User: The target is a DUF1659 domain-containing protein from Clostridium: MIIDNLKSLSLTIEIENGVNSKGEKIFKKRTFSGIRLDAPYENIYNVADAISEILETETGEFLLNKTISIEKTLDEE
The starting nanobody, numbered sequentially like the target, is: QVKLEESGGGLVQAGRSLRLSCAASEHFSRLSAIGWFRQAPGKERESVAVISLVIGGTSYADSVKGRFTISRDNAKKTLYLQMNSLKPEDTAVYYCAARRLGSDKKLSWGQGTQVTVSS

Predicted complex (target, then binder):
């Protein structure tokens, strides 16, 4: 049987950072690393939303980054 | 509001290290976030390093990643910023800021401590 294990969790907030020479909006990223693996998505979203309210510029997406290992178990029938 | 008091600033040569402290009036269990901000002359205040106390995790500005480390001592109600490999562009007033748990979204700010990095 193949199982997965969540190994790390981070949150990235896209923040407007001016425009390029073609007039297109550019974004920088602010990342929170080392988030608790058991943090509920609702809490993560609420933290991201609270951070975006502190910022003076518009934010883009809130991105959740997961690293998951997969492994084969010896636990078979 | 939580009361915050920074210390540890001063004049330091480029390439050297400095550690800032921030004493909080409340236990960190009553806070949703705590961190360091800085403002250089003629520039807007920027977030340097922040700890989320709700979800865990830390965030650093790109300009300080790998050089600065935020940490805390819950028992002493103290937040730290270890600043290594200091550069003249790190010269600023450094502020401690915190937000309490609950619906109050306002940040509480310390008075600030001056860090000056000479070349």
């Amino acid at each position: 049987m193949i199982i997965d294990n969540l190994k790390s969790l981070s949150l990235t907030i896209e923040i407007e950072n001016g425009v390029n020479s073609k007039g297109e909006k550019i974004f920088k990223k602010r990342t929170f690393s080392g988030i608790r693996l058991d943090a509920p998505y609702e809490n993560i979203y609420n933290v991201a939303d609270a951070i975006s309210e502190i910022l003076e510029t518009e934010t883009g997406e809130f991105l959740l980054n997961k690293t998951i290992s997969i492994e084969k178990t010896l636990d078979e029938e | 509001q939580v009361k915050l008091e920074e210390s540890g600033g001063g004049l330091v040569q480029a390439g050297r290290s400095l550690r800032l402290s921030c004493a909080a009036s409340e236990h960190f269990s009553r806070l949703s976030a705590i961190g360091w901000f800085r403002q250089a002359p003629g520039k807007e205040r920027e977030s340097v390093a922040v700890i989320s106390l709700v979800i865990g995790g830390t965030s650093y500005a790109d300009s300080v990643k790998g050089r600065f480390t935020i940490s805390r001592d819950n028992a002493k109600k103290t937040l730290y910023l270890q600043m290594n490999s200091l550069k003249p562009e790190d010269t600023a007033v450094y502020y401690c800021a915190a937000r309490r748990l609950g619906s109050d979204k306002k940040l509480s700010w310390g008075q600030g401590t001056q860090v000056t990095v000479s070349s």

Reply: All structures and effects on binding here are a model's predictions, not measurements.

User: Would the V54T/G56M/L107Q mutant bind better or worse than the starting nanobody?

Reply: Worse, by prediction. In the parent sequence, CDR2 residue V54 rests against target V47, G56 skims target residues G34 to R36, and L107 in CDR3 grazes target I54. The mutant cannot be placed reliably. Polar replacements for hydrophobic residues could hurt, as could crowding at G56, but these effects cannot be separated.

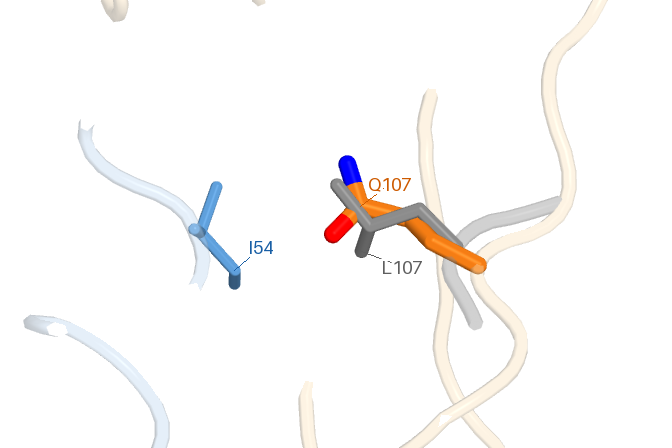
L107Q near target I54, overlaid on the parent's pose, with the old side chain gray, the new one orange and target residues blue. Throughout, dashed lines are the polar contacts of just the one model drawn; only those that persist from model to model count as bonds in the text.

User: True or false: S59F would cost the nanobody some binding.

Reply: True, and the predicted loss is large. S59 in CDR2 lies against target R30 and F32, hydrogen-bonding to R30 and the backbone of T31. The mutant has no dependable pose. Phenylalanine lacks the hydroxyl and is probably too bulky here.

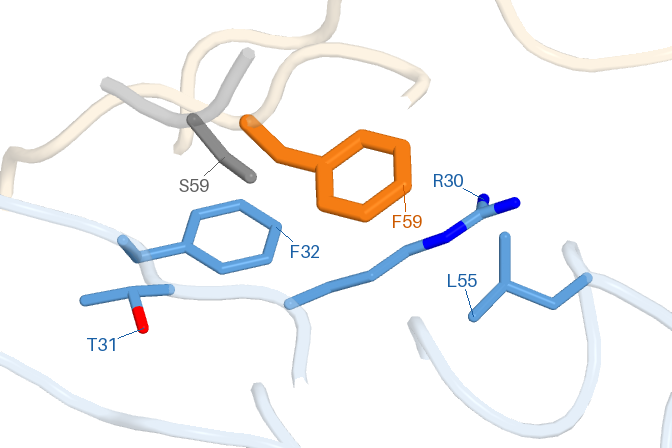
S59F with target R30, T31, F32 and L55.

User: Assess whether S59E damages binding.

Reply: It does; predicted binding suffers. Glutamate might seem a natural partner for target R30, but no trustworthy pose emerges to show a salt bridge. Serine's compactness may matter more than a complementary charge.

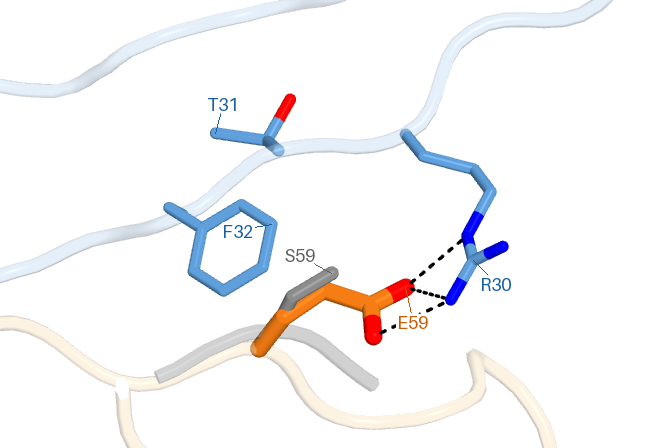
S59E beside target R30, T31 and F32.

User: Give me a call on V54Y/I55V/S59L: keep, cut, or indifferent?

Reply: Cut; predicted binding worsens sharply. In the parent sequence, I55 in CDR2 nestles among target I35, A39, N43, I44 and V47. Valine would fill that largely hydrophobic pocket less fully, while the other changes add bulk. With the mutant's pose unresolved, no single change can be blamed.

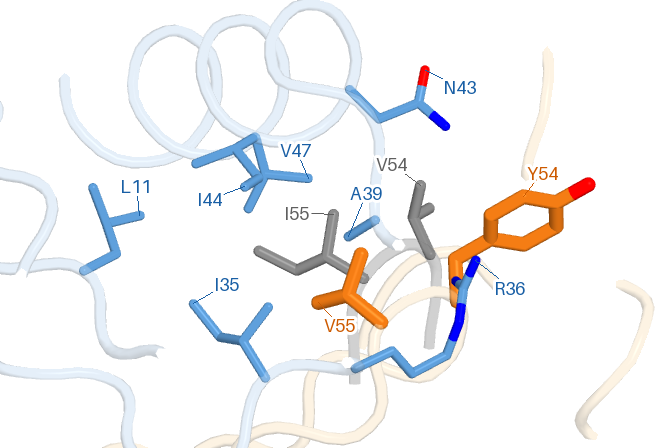
V54Y and I55V overlaid on the parent's pose, with target I35, R36, A39, N43, I44 and V47.

User: Is R99Y an upgrade?

Reply: No, more of a sidegrade in the model. R99 in CDR3 only brushes A50 and I54 on the target helix, whereas tyrosine lies against both. Nanobody S52 loses contact with target F32, which may offset the gain. The parent sequence stays.

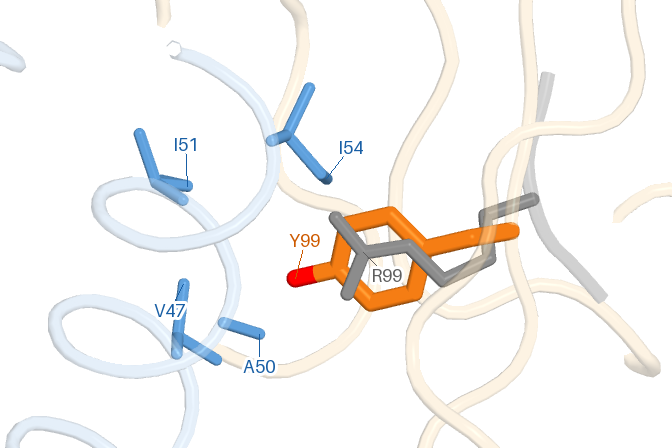
R99Y with target V47, A50, I51 and I54.

User: Rate S52Y as a modification to binding.

Reply: Harmful, the model suggests. S52 in CDR2 sits against target F32. The mutant's placement is uncertain, but a rigid tyrosine ring plausibly needs more room than this spot offers.

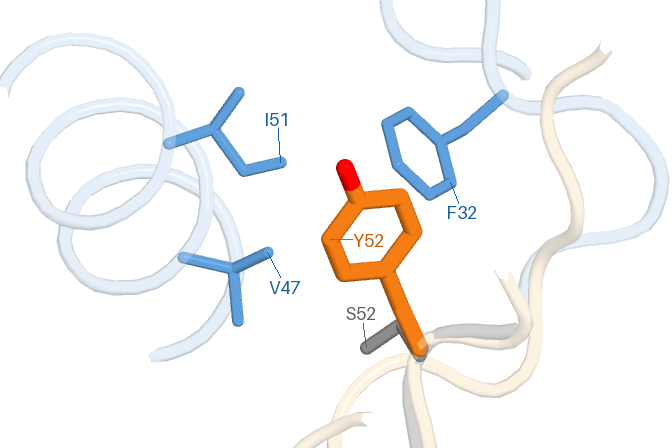
S52Y overlaid on the parent's pose, near target F32, V47 and I51.

User: Would S52K bind better or worse than the parent sequence?

Reply: Much worse, by prediction. No credible arrangement replaces serine's contact with target F32. Lysine would bring a charge into hydrophobic surroundings, where shedding water is probably costly.

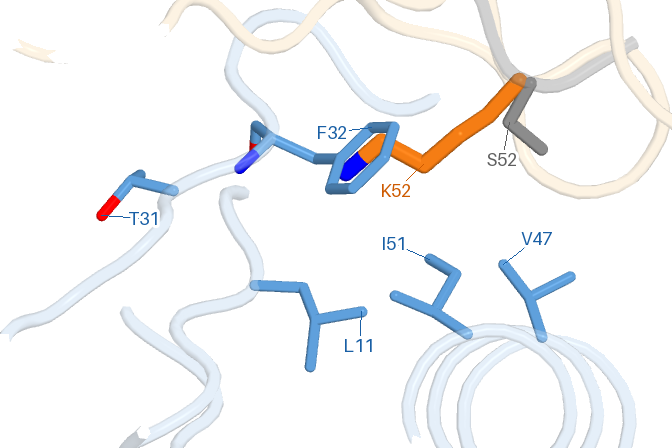
S52K overlaid on the parent's pose, near target L11, F32, V47 and I51.

User: True or false: S59H would weaken binding.

Reply: True; the computed loss is large, and the model cannot settle on a pose. Histidine can form hydrogen bonds, but its ring may not fit where serine meets target R30, T31 and F32. Every replacement so far is larger than serine, suggesting a size limit.

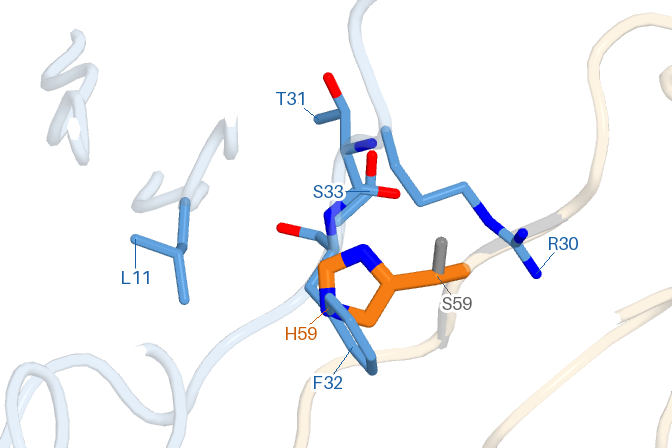
S59H overlaid on the parent's pose, along target R30 to S33.

User: Assess whether I55T damages binding.

Reply: It does, severely, according to the prediction. Threonine is branched like isoleucine but shorter and polar, so it probably suits the pocket around target I35, I44 and V47 poorly. The mutant has no reliable pose to confirm this.

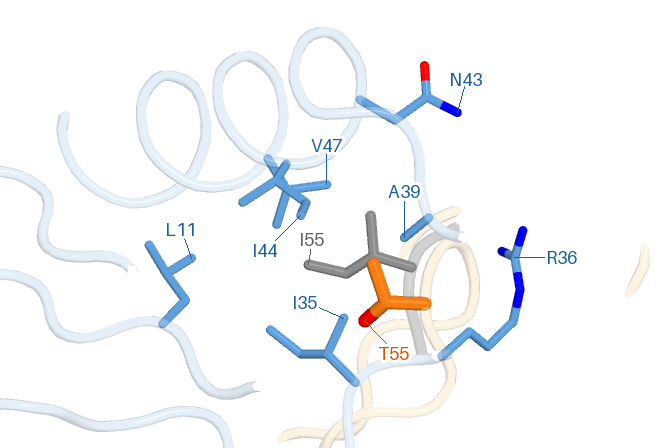
I55T overlaid on the parent's pose, among target I35, A39, N43, I44 and V47.

User: Keep, cut, or indifferent on S32N/S52L/T58F?

Reply: Keep; predicted binding improves, and this becomes the parent sequence. L52 retains serine's contact with target F32 and also reaches V47. F58 in CDR2 preserves threonine's backbone hydrogen bond with target S33 and adds packing against it. N32 in CDR1 grazes target I54, where serine had no steady contact. Elsewhere, nanobody F37 meets target L55, while nanobody V54 leaves target V47. Extra hydrophobic packing is a plausible cause, but no change can be credited alone.

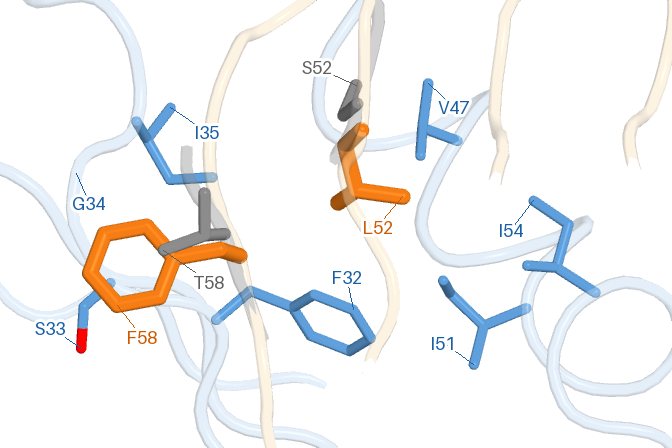
S52L and T58F with target F32, S33, V47 and I51.

User: Is L107D an upgrade?

Reply: No, a predicted downgrade. L107 now lies against target I54, and aspartate does too. Nanobody L52 gains contact with target I51, while nanobody F37 loses target L55. A carboxylate is probably a poor partner for isoleucine, especially near the acidic target E53.

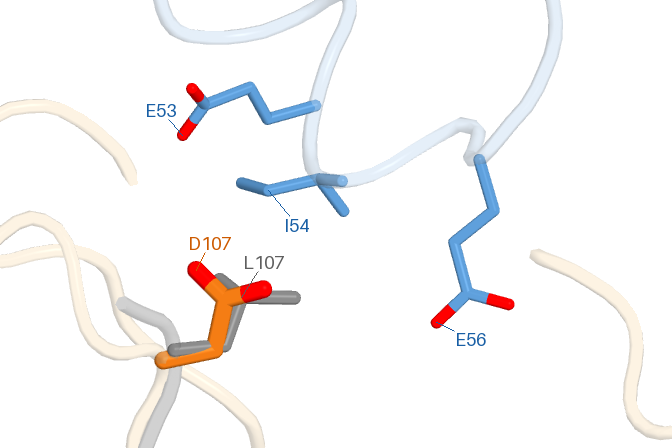
L107D with target E53, I54 and E56.

User: How do you rate L52Y?

Reply: Very harmful, in the model. Leucine fits against target F32 and V47, while the tyrosine mutant cannot be positioned with confidence. Tyrosine has now hurt in both backgrounds, suggesting room for an aliphatic side chain but not this larger ring.

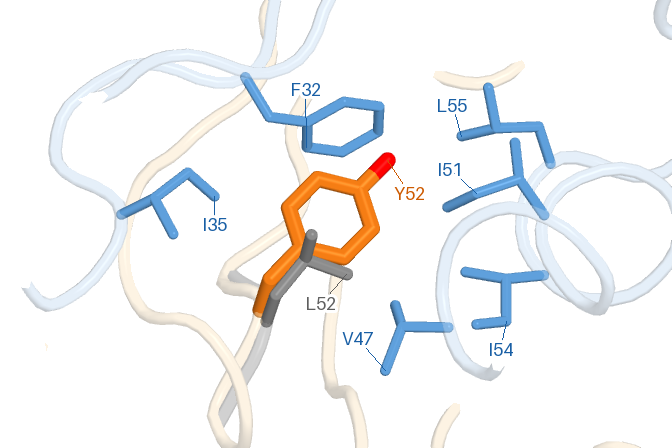
L52Y overlaid on the parent's pose, near target F32, V47 and I51.

User: Would I55E/F58D/L107I bind better or worse than the parent sequence?

Reply: Far worse, by prediction. E55 keeps the backbone bond with target R36 and still touches A39, N43 and I44, but loses I35 and V47. D58 keeps its backbone bond with target S33 without the packing, and I107 still meets target I54. Nanobody K105 gains a salt bridge with target D49, while nanobody F37 loses target L55. A charge in the hydrophobic pocket is a likely culprit, though this mutant does not isolate it.

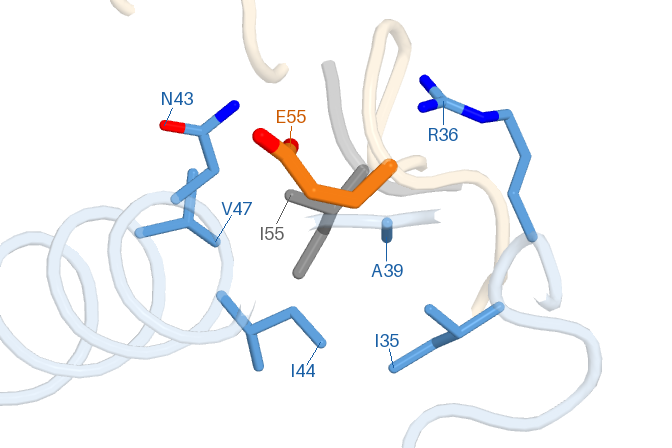
I55E among target I35, R36, A39, N43, I44 and V47.

User: True or false: K105Y would cost some binding.

Reply: False; predicted binding is retained, and the parent sequence stands. K105 in CDR3 forms a salt bridge with target E53 in the starting design, but only skims it in the current parent, as does tyrosine. This contact seems to contribute little.

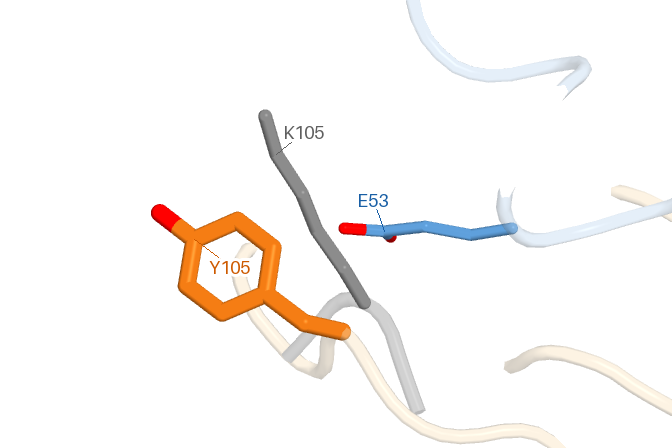
K105Y beside target E53.

User: Assess whether G56M/G57Y/R99Y damages binding.

Reply: It does; predicted binding suffers badly, with no convincing pose. In the parent sequence, G56 skirts target G34 to R36, G57 makes a backbone hydrogen bond with target G34, and R99 brushes the target helix. R99Y alone was neutral earlier, so suspicion falls on replacing the glycines, which may let CDR2 turn and hug the target.

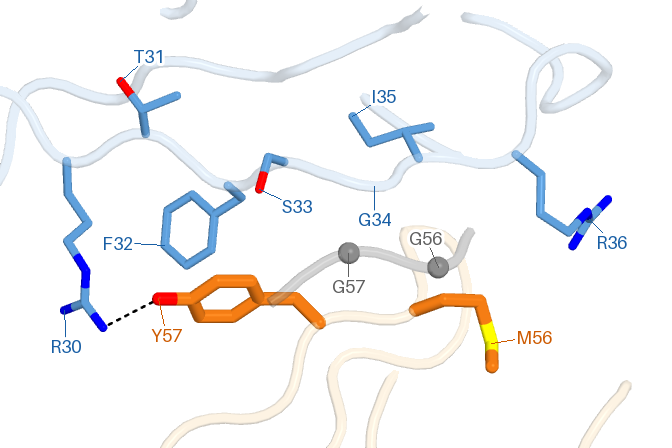
G56M and G57Y beside target R30 to R36.

User: What is your call on R99F: keep, cut, or indifferent?

Reply: Keep; computed binding improves, making this the parent sequence. Arginine only grazes target A50, E53 and I54, whereas phenylalanine settles onto A50 and I54. Nanobody K105 regains its salt bridge with target E53, although nanobody F37 loses target L55 and nanobody S59 loses its hydrogen bond to target R30. The ring probably suits this hydrophobic patch. Tyrosine made similar contacts without a gain, perhaps because of its hydroxyl or its different parent.

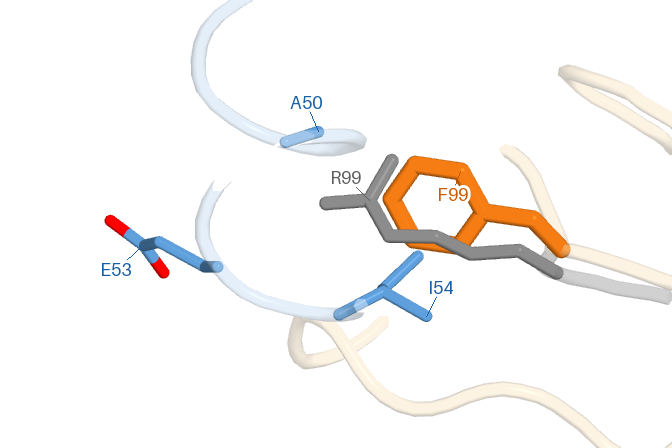
R99F with target A50, E53 and I54.

User: Is A33S an upgrade?

Reply: Yes, a predicted upgrade, and it joins the parent sequence. Neither alanine nor serine at this CDR1 position touches the target steadily, so the contacts do not explain the gain.

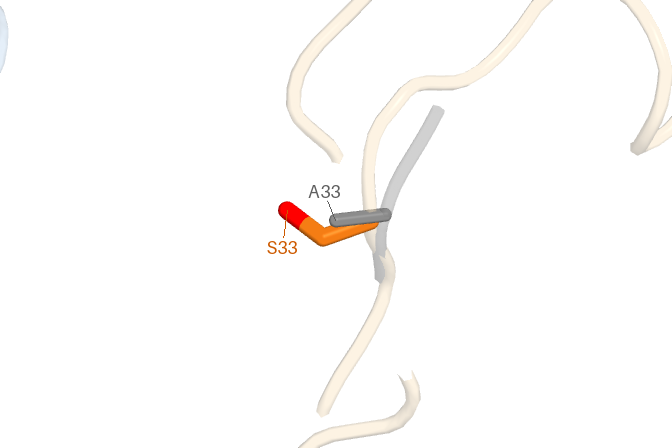
A33S, with no target residue close enough to be drawn.

User: Rate V54I as a modification to binding.

Reply: Neutral, most likely, so valine stays. In the model, either residue at nanobody position 54 hydrogen-bonds through its backbone to target R36 and leans on target V47. The extra carbon apparently adds little.

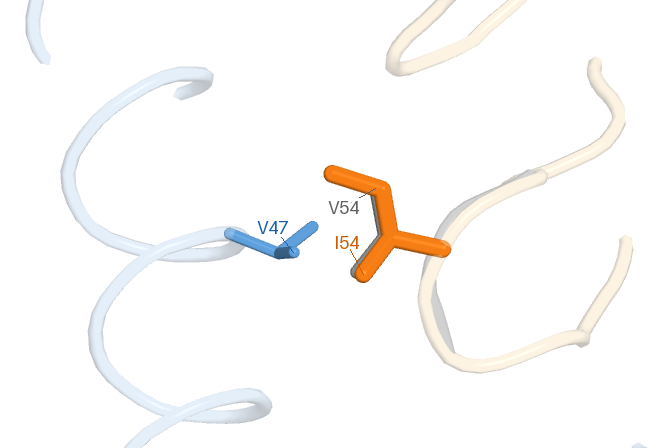
V54I against target V47.

User: Which design comes out best overall?

Reply: The S32N/A33S/S52L/T58F/R99F mutant. It is predicted to bind far better than the starting nanobody, with moderate confidence in its interface. Its sequence is: QVKLEESGGGLVQAGRSLRLSCAASEHFSRLNSIGWFRQAPGKERESVAVILLVIGGFSYADSVKGRFTISRDNAKKTLYLQMNSLKPEDTAVYYCAAFRLGSDKKLSWGQGTQVTVSS

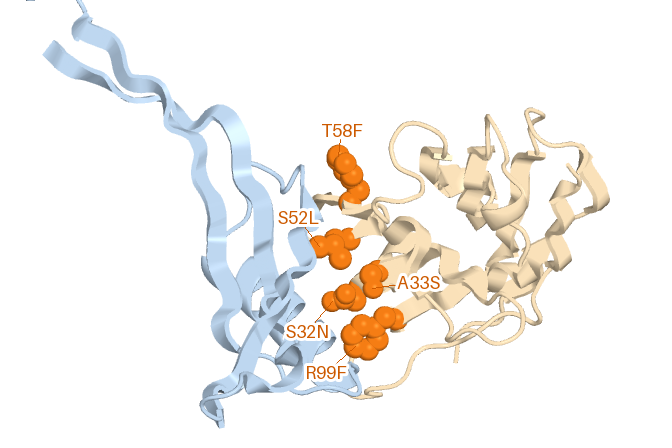
The final complex, with the target pale blue, the nanobody pale orange and the changed side chains as orange spheres.

User: What does this target want from a binder?

Reply: The predictions favor a CDR2 whose backbone hydrogen-bonds to target S33, G34 and R36, through nanobody F58, G57, I55 and V54. Isoleucine at 55 fills the pocket around target I35, I44 and V47, with valine or isoleucine at 54 beside it. Nanobody V50, L52 and a small S59 cover target F32. In CDR3, hydrophobic F99 meets target A50 and I54, and L107 also meets I54. N32, L52 and F58 are supported only as a group, and the benefit of nanobody S33 is unexplained.

On the nanobody, the predictions argue against polar or charged residues at 55, tyrosine or lysine at 52, larger side chains at 59, aspartate at 107 and, less certainly, replacing G56 and G57. Snug hydrophobic packing and backbone pairing appear to matter more than salt bridges.